The target is the bacterial sulfur carrier protein ThiS: MVLHINGEARELPLEAASVRELLEHLDLGSKLILVELNREAVDRSSFDEVVVRDGDAIELVQFVGGG

The starting binder is an antibody Fv: VH: QVQLQQSGPRLVRPSQTLSLTCAISGDSITSSAYHLSWIRQSPSRGLEWLGRTLYYQKFFNDYAVSVKSRITVNPDTSRNQFTLQLNSVTPEDTALYYCARIGLFLEDDEDDYEDYWGQGTLVTVSS VL: QSALTQPASVSGSPGQSITISCTGTSSDVGRYGNVNWYQQHPDKAPKVLLYEVSKRASGVSSRFSGSKSGNTASLTISGLQAEDQADYHCSSLAIHNETVFGGGTKLTVL

Co-folded model of the target and the binder:
């Protein structure tokens, strides 16, 4: 699938993924991160349930500190 | 200088809602990179993070799995404060509750790292 | 729900170095963990010493240092002083933006 991640098109070897699966694929599973899918915030409790698909726009915001 | 002042009840009955407030002076809750957290401490469990609210263009919340079905953290920009609401409490929720402002930066903007904590509120859940 | 294991207590004499361990899992400390260390004196709130494993917070003495190997983070206090007697807590980011704490370590300065 092709996603627009932080405004850039990226091809991924997945047809669909949960937000959790996407973050693991991007090696971001243990970072303090904010996720917006198509301009809507995705809360952490929904990471297993919310699915990203071809053509979706995703904003990922990573932080230093916060622990 | 930044200060966090806690308020709220010290005794709550089982099944009721625990509500605590943390008022911040010396800085806006939207003014710089940090997150606002509720953390509790008990002799049996040590420190336990409950949840946070984080401002980046808008507020985003994260909650500990152990309490996510019962917790809400609400920022209030007009009063420069944030609240903890914990529903359906049991005696296992008895603890010293802290609010904290903990440093958090975008990767490009790292600066001096600081934390500020409220004075703590000992909440007893008992009948 | 402490996911992180710390020794219950450690002790040292003034001028010595001590190390406190914090052992987690591949889902927190071991995976890009954002490990913090906090100092807590009796009847006081915790205060951050280190963040991001080894970075010192503002105003923290260079006597405090941190490292990580695999699933274990370590706090080392060199040149031990009487005022270092306190409880020490580690924390780590965990999968999905959670924060998890260790059980705490009481440091006694003899």
């Amino acid at each position: 699938m092709v996603l627009h991640i932080n405004g850039e098109a990226r091809e991924l070897p997945l047809e669909a993924a949960s937000v959790r699966e996407l973050l693991e694929h991007l090696d971001l599973g243990s970072k303090l991160i904010l996720v917006e899918l198509n301009r809507e915030a995705v809360d952490r409790s929904s990471f297993d349930e919310v699915v990203v698909r071809d053509g979706d726009a995703i904003e990922l915001v990573q932080f230093v500190g916060g622990g | 200088q930044v200060q966090l002042q806690q308020s709220g009840p010290r005794l709550v009955r089982p099944s009721q809602t625990l509500s605590l407030t943390c008022a911040i002076s010396g800085d806006s809750i939207t003014s710089s990179a940090y997150h606002l957290s509720w953390i509790r401490q008990s002799p049996s469990r040590g420190l336990e993070w409950l949840g946070r609210t984080l401002y980046y263009q808008k507020f985003f919340n994260d909650y500990a799995v152990s309490v996510k079905s019962r917790i809400t953290v609400n920022p209030d920009t007009s009063r420069n404060q944030f609240t903890l609401q914990l529903n359906s409490v049991t005696p296992e929720d008895t603890a010293l509750y802290y609010c904290a402002r903990i440093g958090l930066f975008l990767e490009d903007d790292e600066d001096d790292y600081e934390d500020y904590w409220g004075q703590g509120t000992l909440v007893t859940v008992s009948s | 729900q402490s996911a992180l294991t710390q020794p219950a207590s450690v002790s040292g004499s003034p001028g010595q170095s001590i190390t406190i361990s914090c052992t987690g899992t591949s889902s927190d400390v071991g995976r890009y963990g954002n490990v913090n260390w906090y100092q807590q004196h009796p009847d006081k709130a915790p205060k951050v010493l280190l963040y991001e494993v080894s970075k010192r917070a503002s105003g923290v003495s260079s006597r405090f240092s941190g490292s990580k190997s695999g699933n274990t983070a370590s706090l080392t206090i060199s040149g031990l002083q009487a005022e270092d007697q306190a409880d020490y807590h580690c924390s780590s980011l965990a999968i999905h933006n959670e924060t998890v704490f260790g059980g705490g370590t009481k440091l006694t300065v003899l």

The site on ThiS comprises a loop around Leu32, a strand surface carrying Leu34, Glu36, Ala41 and Val61, and the C-terminal tail, where Phe63 and Val64 lead into three glycines. Binder residues are marked VH or VL, and numbering is sequential along each chain. All structures and outcomes here are computed predictions that have not been checked by experiment.

## Variant 1: VH 35 and VH 105

The edits are VH histidine 35 to leucine and VH phenylalanine 105 to proline. The histidine only grazes target Gly66, while the phenylalanine shares a backbone hydrogen bond with target Val64. Set against the starting design, the variant is indistinguishable in predicted binding, and neither edit is kept.

The binder shifts, and VH Leu35 packs against target Leu32 and Gly66. VH Pro105, which has no amide hydrogen to donate, loses the backbone bond. Gains and losses may cancel.

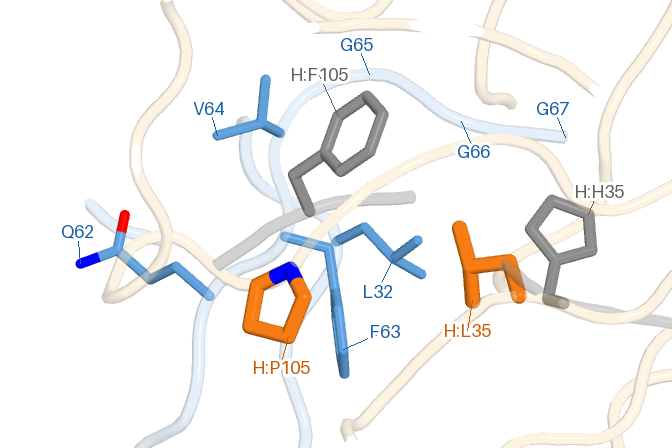
VH histidine 35 to leucine and VH phenylalanine 105 to proline, with old side chains gray, new ones orange, and target Leu32 and Gln62 through Gly67 blue. The close-ups each come from a single predicted structure, whose polar contacts are dashed; some don't hold up in repeat predictions, and the text doesn't count them.

## Variant 2: VL 34

The edit is VL asparagine 34 to serine, in CDR-L1, where the asparagine brushes the target's three terminal glycines. Following this edit, the modelled complex shows improved binding, and the variant becomes the best design so far.

VL Ser34 hydrogen-bonds to the backbone of target Gly65, against which VH Leu104 now also packs. Glycine offers only its backbone, and the shorter serine may place a polar group at a better distance from it.

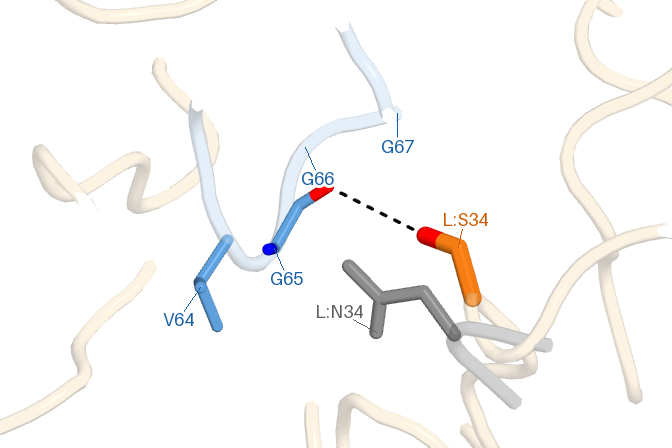
VL asparagine 34 to serine, beside target Val64 through Gly67.

## Variant 3: VH 105 and VL 93

This variant combines VH phenylalanine 105 to leucine with VL leucine 93 to tyrosine. The phenylalanine has its backbone bond to target Val64, and the VL leucine rests against target Leu32. The pair is predicted to improve binding greatly, and both edits are carried forward.

In a shifted pose, VH Leu105 packs against target Val61. VL Tyr93 keeps the contact with target Leu32 and adds a hydrogen bond to target Arg44, a dual role suited to a ring tipped with a hydroxyl. CDR-H2 also gains hydrogen bonds to target Glu36 and the Arg39 backbone. This comparison cannot divide the credit between the edits.

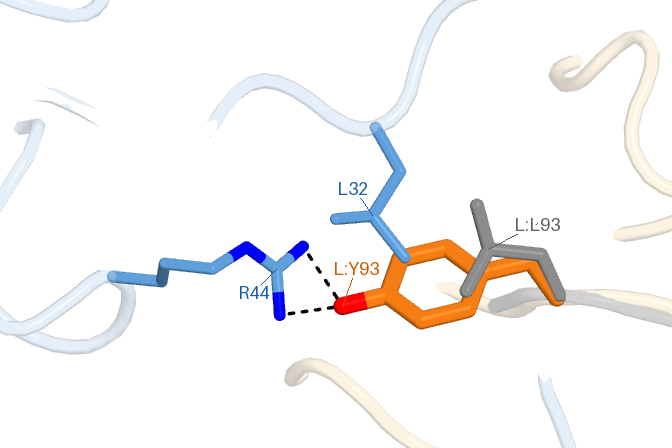
VL leucine 93 to tyrosine, with target Leu32 and Arg44.

## Variant 4: VL 93

The edit VL tyrosine 93 to aspartate replaces the side chain that spans target Leu32 and Arg44. Under this edit, predicted affinity moves sharply downward, so the tyrosine stays.

VL Asp93 scarcely reaches target Leu32 and Gly66. Its charge could in principle attract target Arg44, but no salt bridge forms. Aspartate is probably too short for that partner and too polar to cover the leucine.

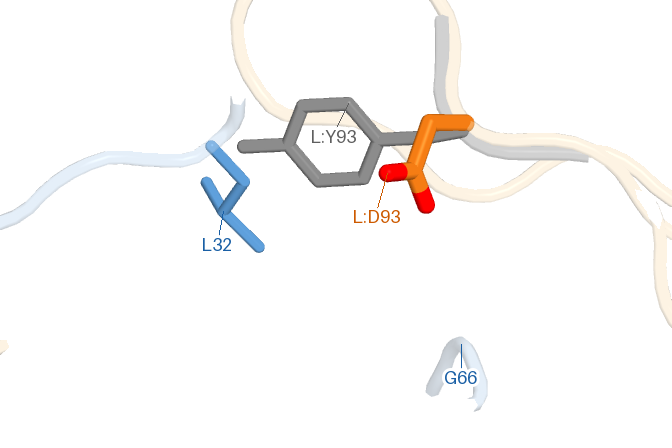
VL tyrosine 93 to aspartate, near target Leu32 and Gly66, with the old binder laid onto the new pose.

## Variant 5: VL 93

The edit VL tyrosine 93 to arginine replaces the same partner of target Leu32 and Arg44. Set against the best design so far, the variant is inferior in predicted binding and is dropped.

VL Arg93 hydrogen-bonds to the backbone of target Lys31, but gives up both of the tyrosine's contacts and brings a positive charge close to target Arg44. Since either charge does worse here, the position seems to prefer a neutral side chain that can pack.

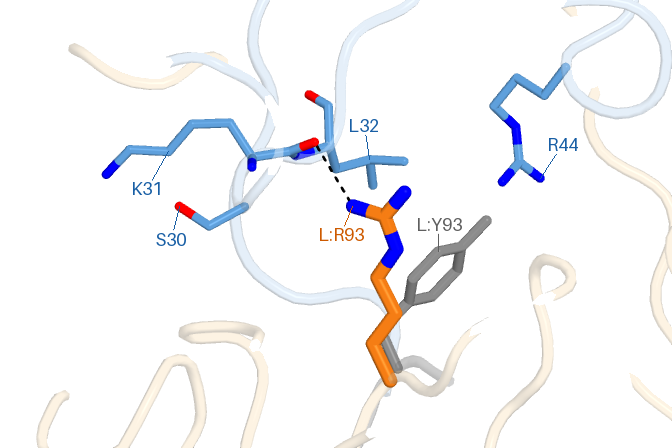
VL tyrosine 93 to arginine, with target Ser30, Lys31, Leu32 and Arg44.

## Variant 6: VH 35 and VL 33

The edits are VH histidine 35 to leucine and VL glycine 33 to serine. By now the histidine packs against target Phe63 and Gly66 and hydrogen-bonds to the Gly67 backbone, while the glycine shares a backbone bond with target Ser30. Following these edits, the modelled complex shows severely impaired binding, and the pair is rejected.

VL Ser33 adds hydrogen bonds to target Ser30 and Lys31, but VH Leu35 retains only target Phe63, and CDR-H2 loses hydrogen bonds. A looser hold on the tail is a plausible cause. In variant 1 the histidine had little contact to lose, which may explain why leucine was tolerated there.

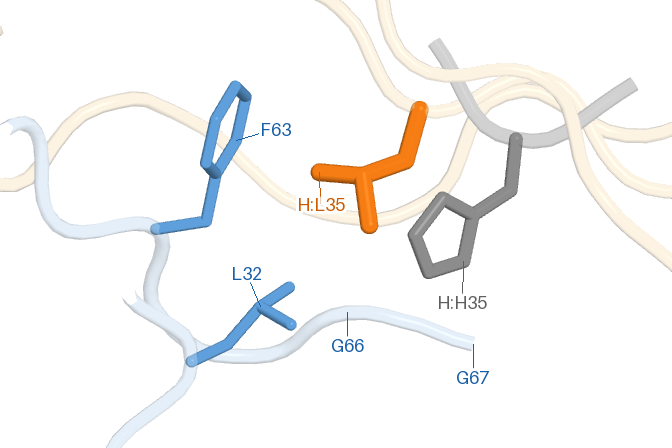
VH histidine 35 to leucine, with target Leu32, Phe63, Gly66 and Gly67.

## Variant 7: VH 56 and VL 33

Here VH tyrosine 56 to phenylalanine accompanies VL glycine 33 to serine. The tyrosine lies against target Leu34 and Glu36, hydrogen-bonding to the latter, and the glycine has its backbone bond to target Ser30. Together the edits are predicted to improve binding, and both are kept.

VH Phe56 gives up the hydrogen bond but packs more broadly, across target Leu34, Val35, Glu36 and Ala41. VL Ser33 adds bonds to target Lys31 and the Ser30 backbone. Either edit could supply the gain, though the result suggests that the serine was not the main liability in variant 6.

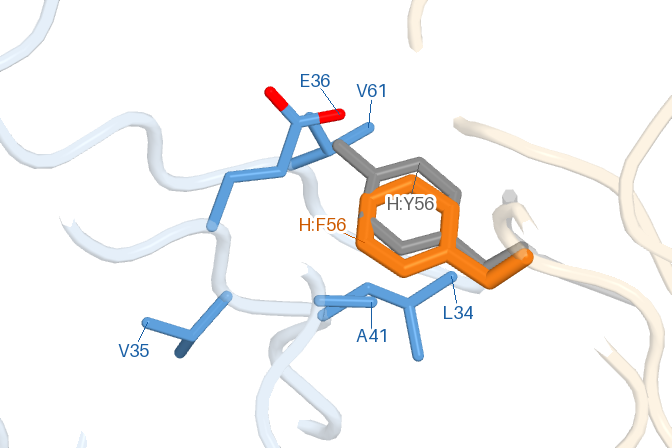
VH tyrosine 56 to phenylalanine, with target Leu34, Val35, Glu36, Ala41 and Val61.

## Variant 8: VH 34

The edit is VH tyrosine 34 to aspartate, at a CDR-H1 position that only skims target Phe63. Under this edit, computed affinity moves downward, and the tyrosine is retained.

VH Asp34 makes no lasting target contact. Elsewhere, VH Ala33 loses its packing against target Phe63, and VH Gly103 its backbone bond to target Gly65. The tyrosine may therefore help indirectly, by supporting the loops around the tail.

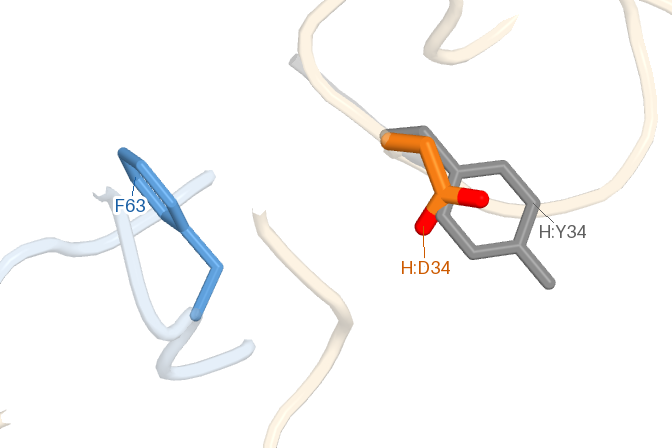
VH tyrosine 34 to aspartate, near target Phe63.

## Variant 9: VH 35 and VH 60

The edits are VH histidine 35 to glutamine and VH phenylalanine 60 to tyrosine. The histidine contacts target Phe63, Gly66 and Gly67, and the phenylalanine covers target Ala41, Val42 and Asp43. Compared with the best design so far, the variant is far inferior in predicted binding and is set aside.

VH Gln35 keeps only target Phe63, and VH Tyr60 only target Ala41. Although glutamine is polar, it does not reproduce the histidine's hydrogen bond to the tail. Lost contact at either position could explain the decline.

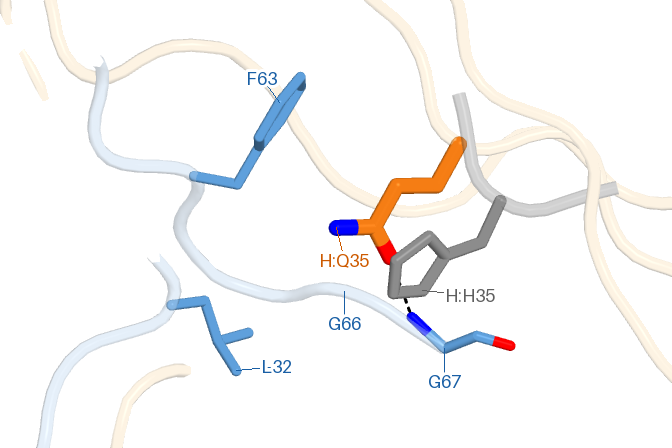
VH histidine 35 to glutamine, with target Leu32, Phe63, Gly66 and Gly67.

## Variant 10: VH 104 and VL 51

This variant pairs VH leucine 104 to phenylalanine with VL tyrosine 51 to tryptophan. The leucine packs against target Val64 and shares a backbone bond with it, while the tyrosine, a framework residue, touches target Val64 and Gly65. Following the edits, the modelled complex shows essentially unchanged binding, and neither is adopted.

Both larger residues preserve the old contacts. These positions appear to have room for extra bulk but little use for it.

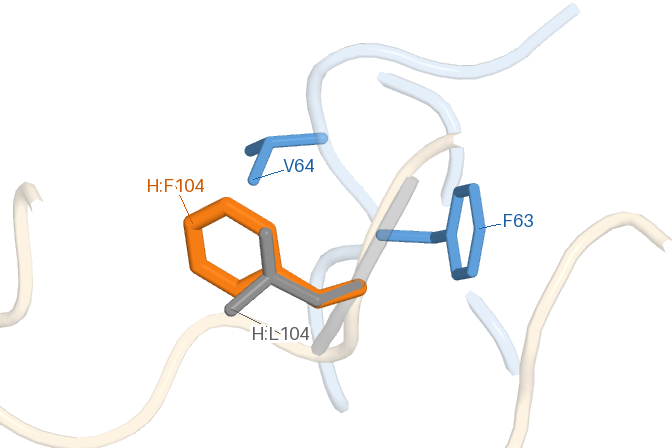
VH leucine 104 to phenylalanine, beside target Phe63 and Val64.

## Variant 11: VH 56 and VL 36

The edits are VH phenylalanine 56 to arginine and VL asparagine 36 to isoleucine. The phenylalanine covers target Leu34 through Glu36 and Ala41, and the asparagine hydrogen-bonds to the backbone of target Gly65 and Gly66. The pair is predicted to impair binding greatly and is discarded.

The pose changes. VH Arg56 forms a salt bridge with target Glu36 but loses the ring's packing. VL Ile36 lies along target Val64 through Gly66, yet its side chain cannot hydrogen-bond. The new contacts apparently do not repay the lost ones, though each edit's share is unknown.

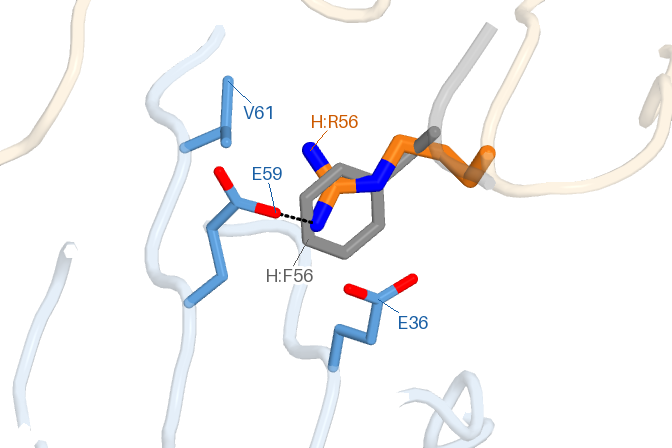
VH phenylalanine 56 to arginine, near target Glu36, Glu59 and Val61, with the old binder laid onto the new pose.

## Variant 12: VH 54 and VH 56

Both edits lie in CDR-H2: VH leucine 54 to phenylalanine and VH phenylalanine 56 to tyrosine. Both old residues touch target Leu34, and the second also reaches target Val35, Glu36 and Ala41. Under these edits, predicted affinity falls, and neither is kept.

VH Phe54 extends to target Arg44. VH Tyr56 regains the hydrogen bond to target Glu36 but loses Val35 and Ala41. As in variant 7, broad packing may be worth more than that bond, but neither variant isolates the position.

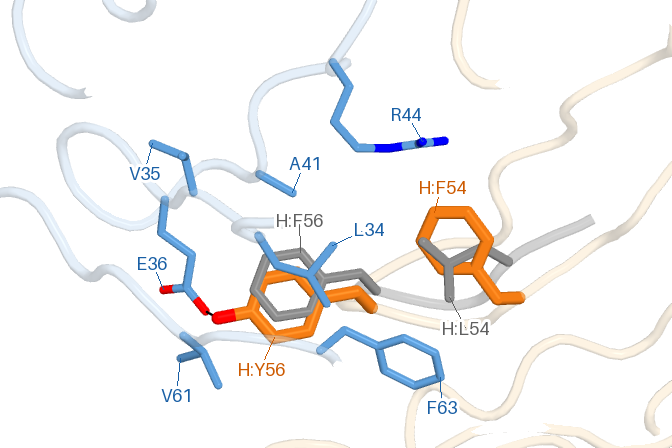
VH leucine 54 to phenylalanine and VH phenylalanine 56 to tyrosine, with target residues including Leu34, Glu36, Ala41 and Arg44.

## Variant 13: VH 52 and VH 113

The edits are VH arginine 52 to proline and VH tyrosine 113 to leucine. The arginine touches target Gly67 and sits near the like charge of target Arg44. The tyrosine packs against target Gly65 and hydrogen-bonds to its backbone. Set against the best design so far, the variant is far inferior in computed binding and is rejected.

The binder shifts, leaving VH Pro52 with only glancing contacts and VH Leu113 against target Val64. VH His35 and VH Ser37 both lose their bonds to target Gly67. Any relief of charge repulsion seems outweighed by the disturbance around the tail.

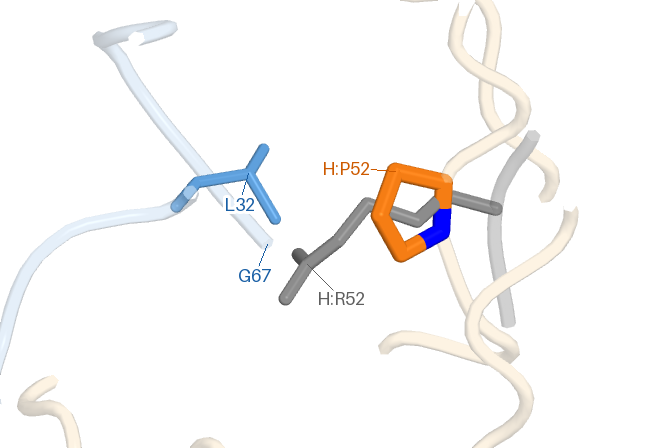
VH arginine 52 to proline, near target Leu32 and Gly67, with the old binder laid onto the new pose.

## Variant 14: VH 106 and VL 51

Here VH leucine 106 to isoleucine comes with VL tyrosine 51 to threonine. The leucine packs against target Gln62 and Val64, with a backbone bond to the former, and the tyrosine touches target Val64 and Gly65. Following the edits, the modelled complex shows about the same binding, so the best design so far stands.

VH Ile106 preserves the leucine's contacts, whereas VL Thr51 hardly reaches the tail. Some other tail contacts lapse, and VL Ser34 gains one with target Leu32. The contacts do not readily explain why these losses cost so little.

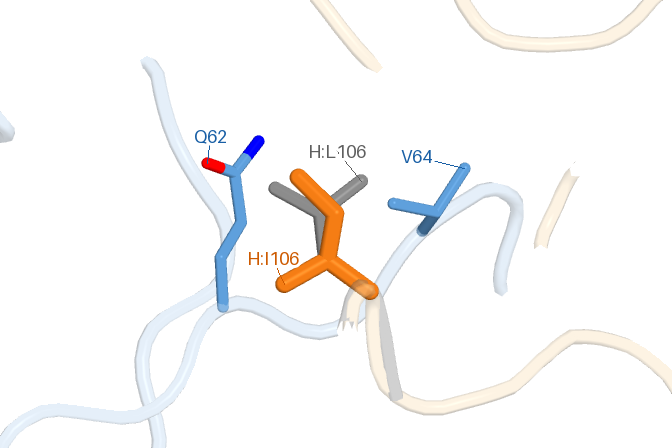
VH leucine 106 to isoleucine, with target Gln62 and Val64.

## Variant 15: VH 35 and VL 93

The edits are VH histidine 35 to valine and VL tyrosine 93 to lysine. The histidine holds target Phe63, Gly66 and Gly67, and the tyrosine spans target Leu32 and Arg44. The combination is expected to impair binding severely and is not kept.

VH Val35 touches only target Phe63, and VL Lys93 merely brushes target Lys31. Each position loses both packing and a hydrogen bond, so both probably contribute.

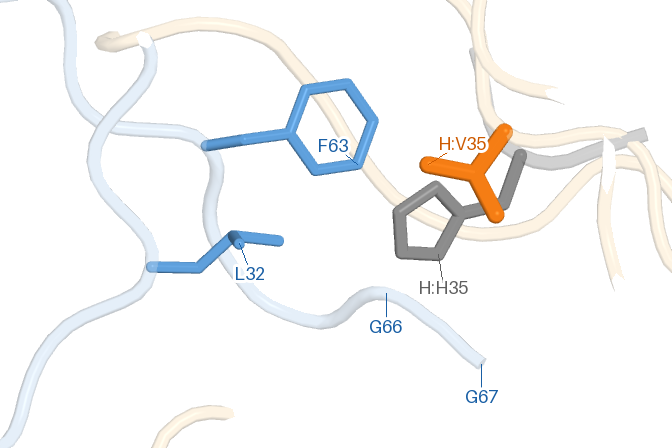
VH histidine 35 to valine, with target Leu32, Phe63, Gly66 and Gly67.

## Variant 16: VH 105

The edit VH leucine 105 to phenylalanine restores the starting residue where the leucine packs against target Val61. Under this edit, predicted affinity moves downward, and the leucine stays.

VH Phe105 only grazes target Gln62 and Phe63, while VH Gly103 and VH Tyr113 lose their hydrogen bonds to target Gly65. This single edit shows that leucine is preferred in this background, probably because its fit against the strand lets the rest of CDR-H3 settle along the tail.

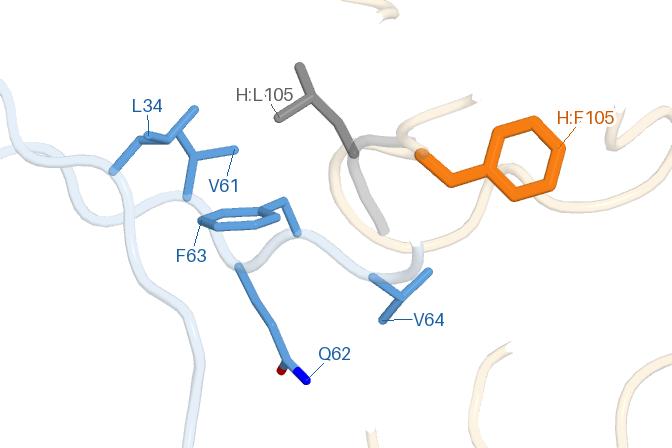
VH leucine 105 to phenylalanine, with target Leu34 and Val61 through Val64.

## What the predictions favor

The best design overall is variant 7: VH: QVQLQQSGPRLVRPSQTLSLTCAISGDSITSSAYHLSWIRQSPSRGLEWLGRTLYFQKFFNDYAVSVKSRITVNPDTSRNQFTLQLNSVTPEDTALYYCARIGLLLEDDEDDYEDYWGQGTLVTVSS VL: QSALTQPASVSGSPGQSITISCTGTSSDVGRYSSVNWYQQHPDKAPKVLLYEVSKRASGVSSRFSGSKSGNTASLTISGLQAEDQADYHCSSYAIHNETVFGGGTKLTVL

It is predicted to bind far better than the starting design. Its VH edits are tyrosine 56 to phenylalanine and phenylalanine 105 to leucine. Its VL edits are glycine 33 to serine, asparagine 34 to serine and leucine 93 to tyrosine.

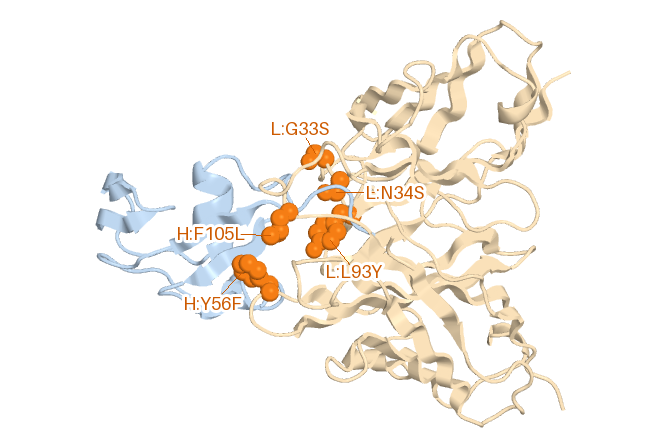
The whole final complex, with the target pale blue, the binder pale orange, and side chains that differ from the start as orange spheres.

The predictions favor a binder that surrounds the glycine tail of ThiS with hydrogen-bonding groups. VH His35, VH Ser37 and VH Trp49 meet the backbone of target Gly67, while VL Asn36, VL Glu52 and VH Tyr113 meet that of target Gly65. The CDR-H3 backbone pairs with target Gln62, Val64 and Gly65.

On the body of the target, they favor well-fitted hydrophobic side chains: phenylalanines at VH 56 and VH 60 over the strands, and leucine at VH 105 against target Val61. Tyrosine at VL 93 serves both target Leu32 and Arg44, and small polar serines suit VL 33 and VL 34. VH 104, VH 106 and VL 51 appear tolerant of the substitutions tried.

The clearest things to avoid are a charge at VL 93, aspartate at VH 34 and phenylalanine at VH 105. Paired edits also argue against replacing VH His35 once it engages the tail, or removing the tail's other hydrogen-bonding partners, even when a new salt bridge or less charge repulsion comes in exchange.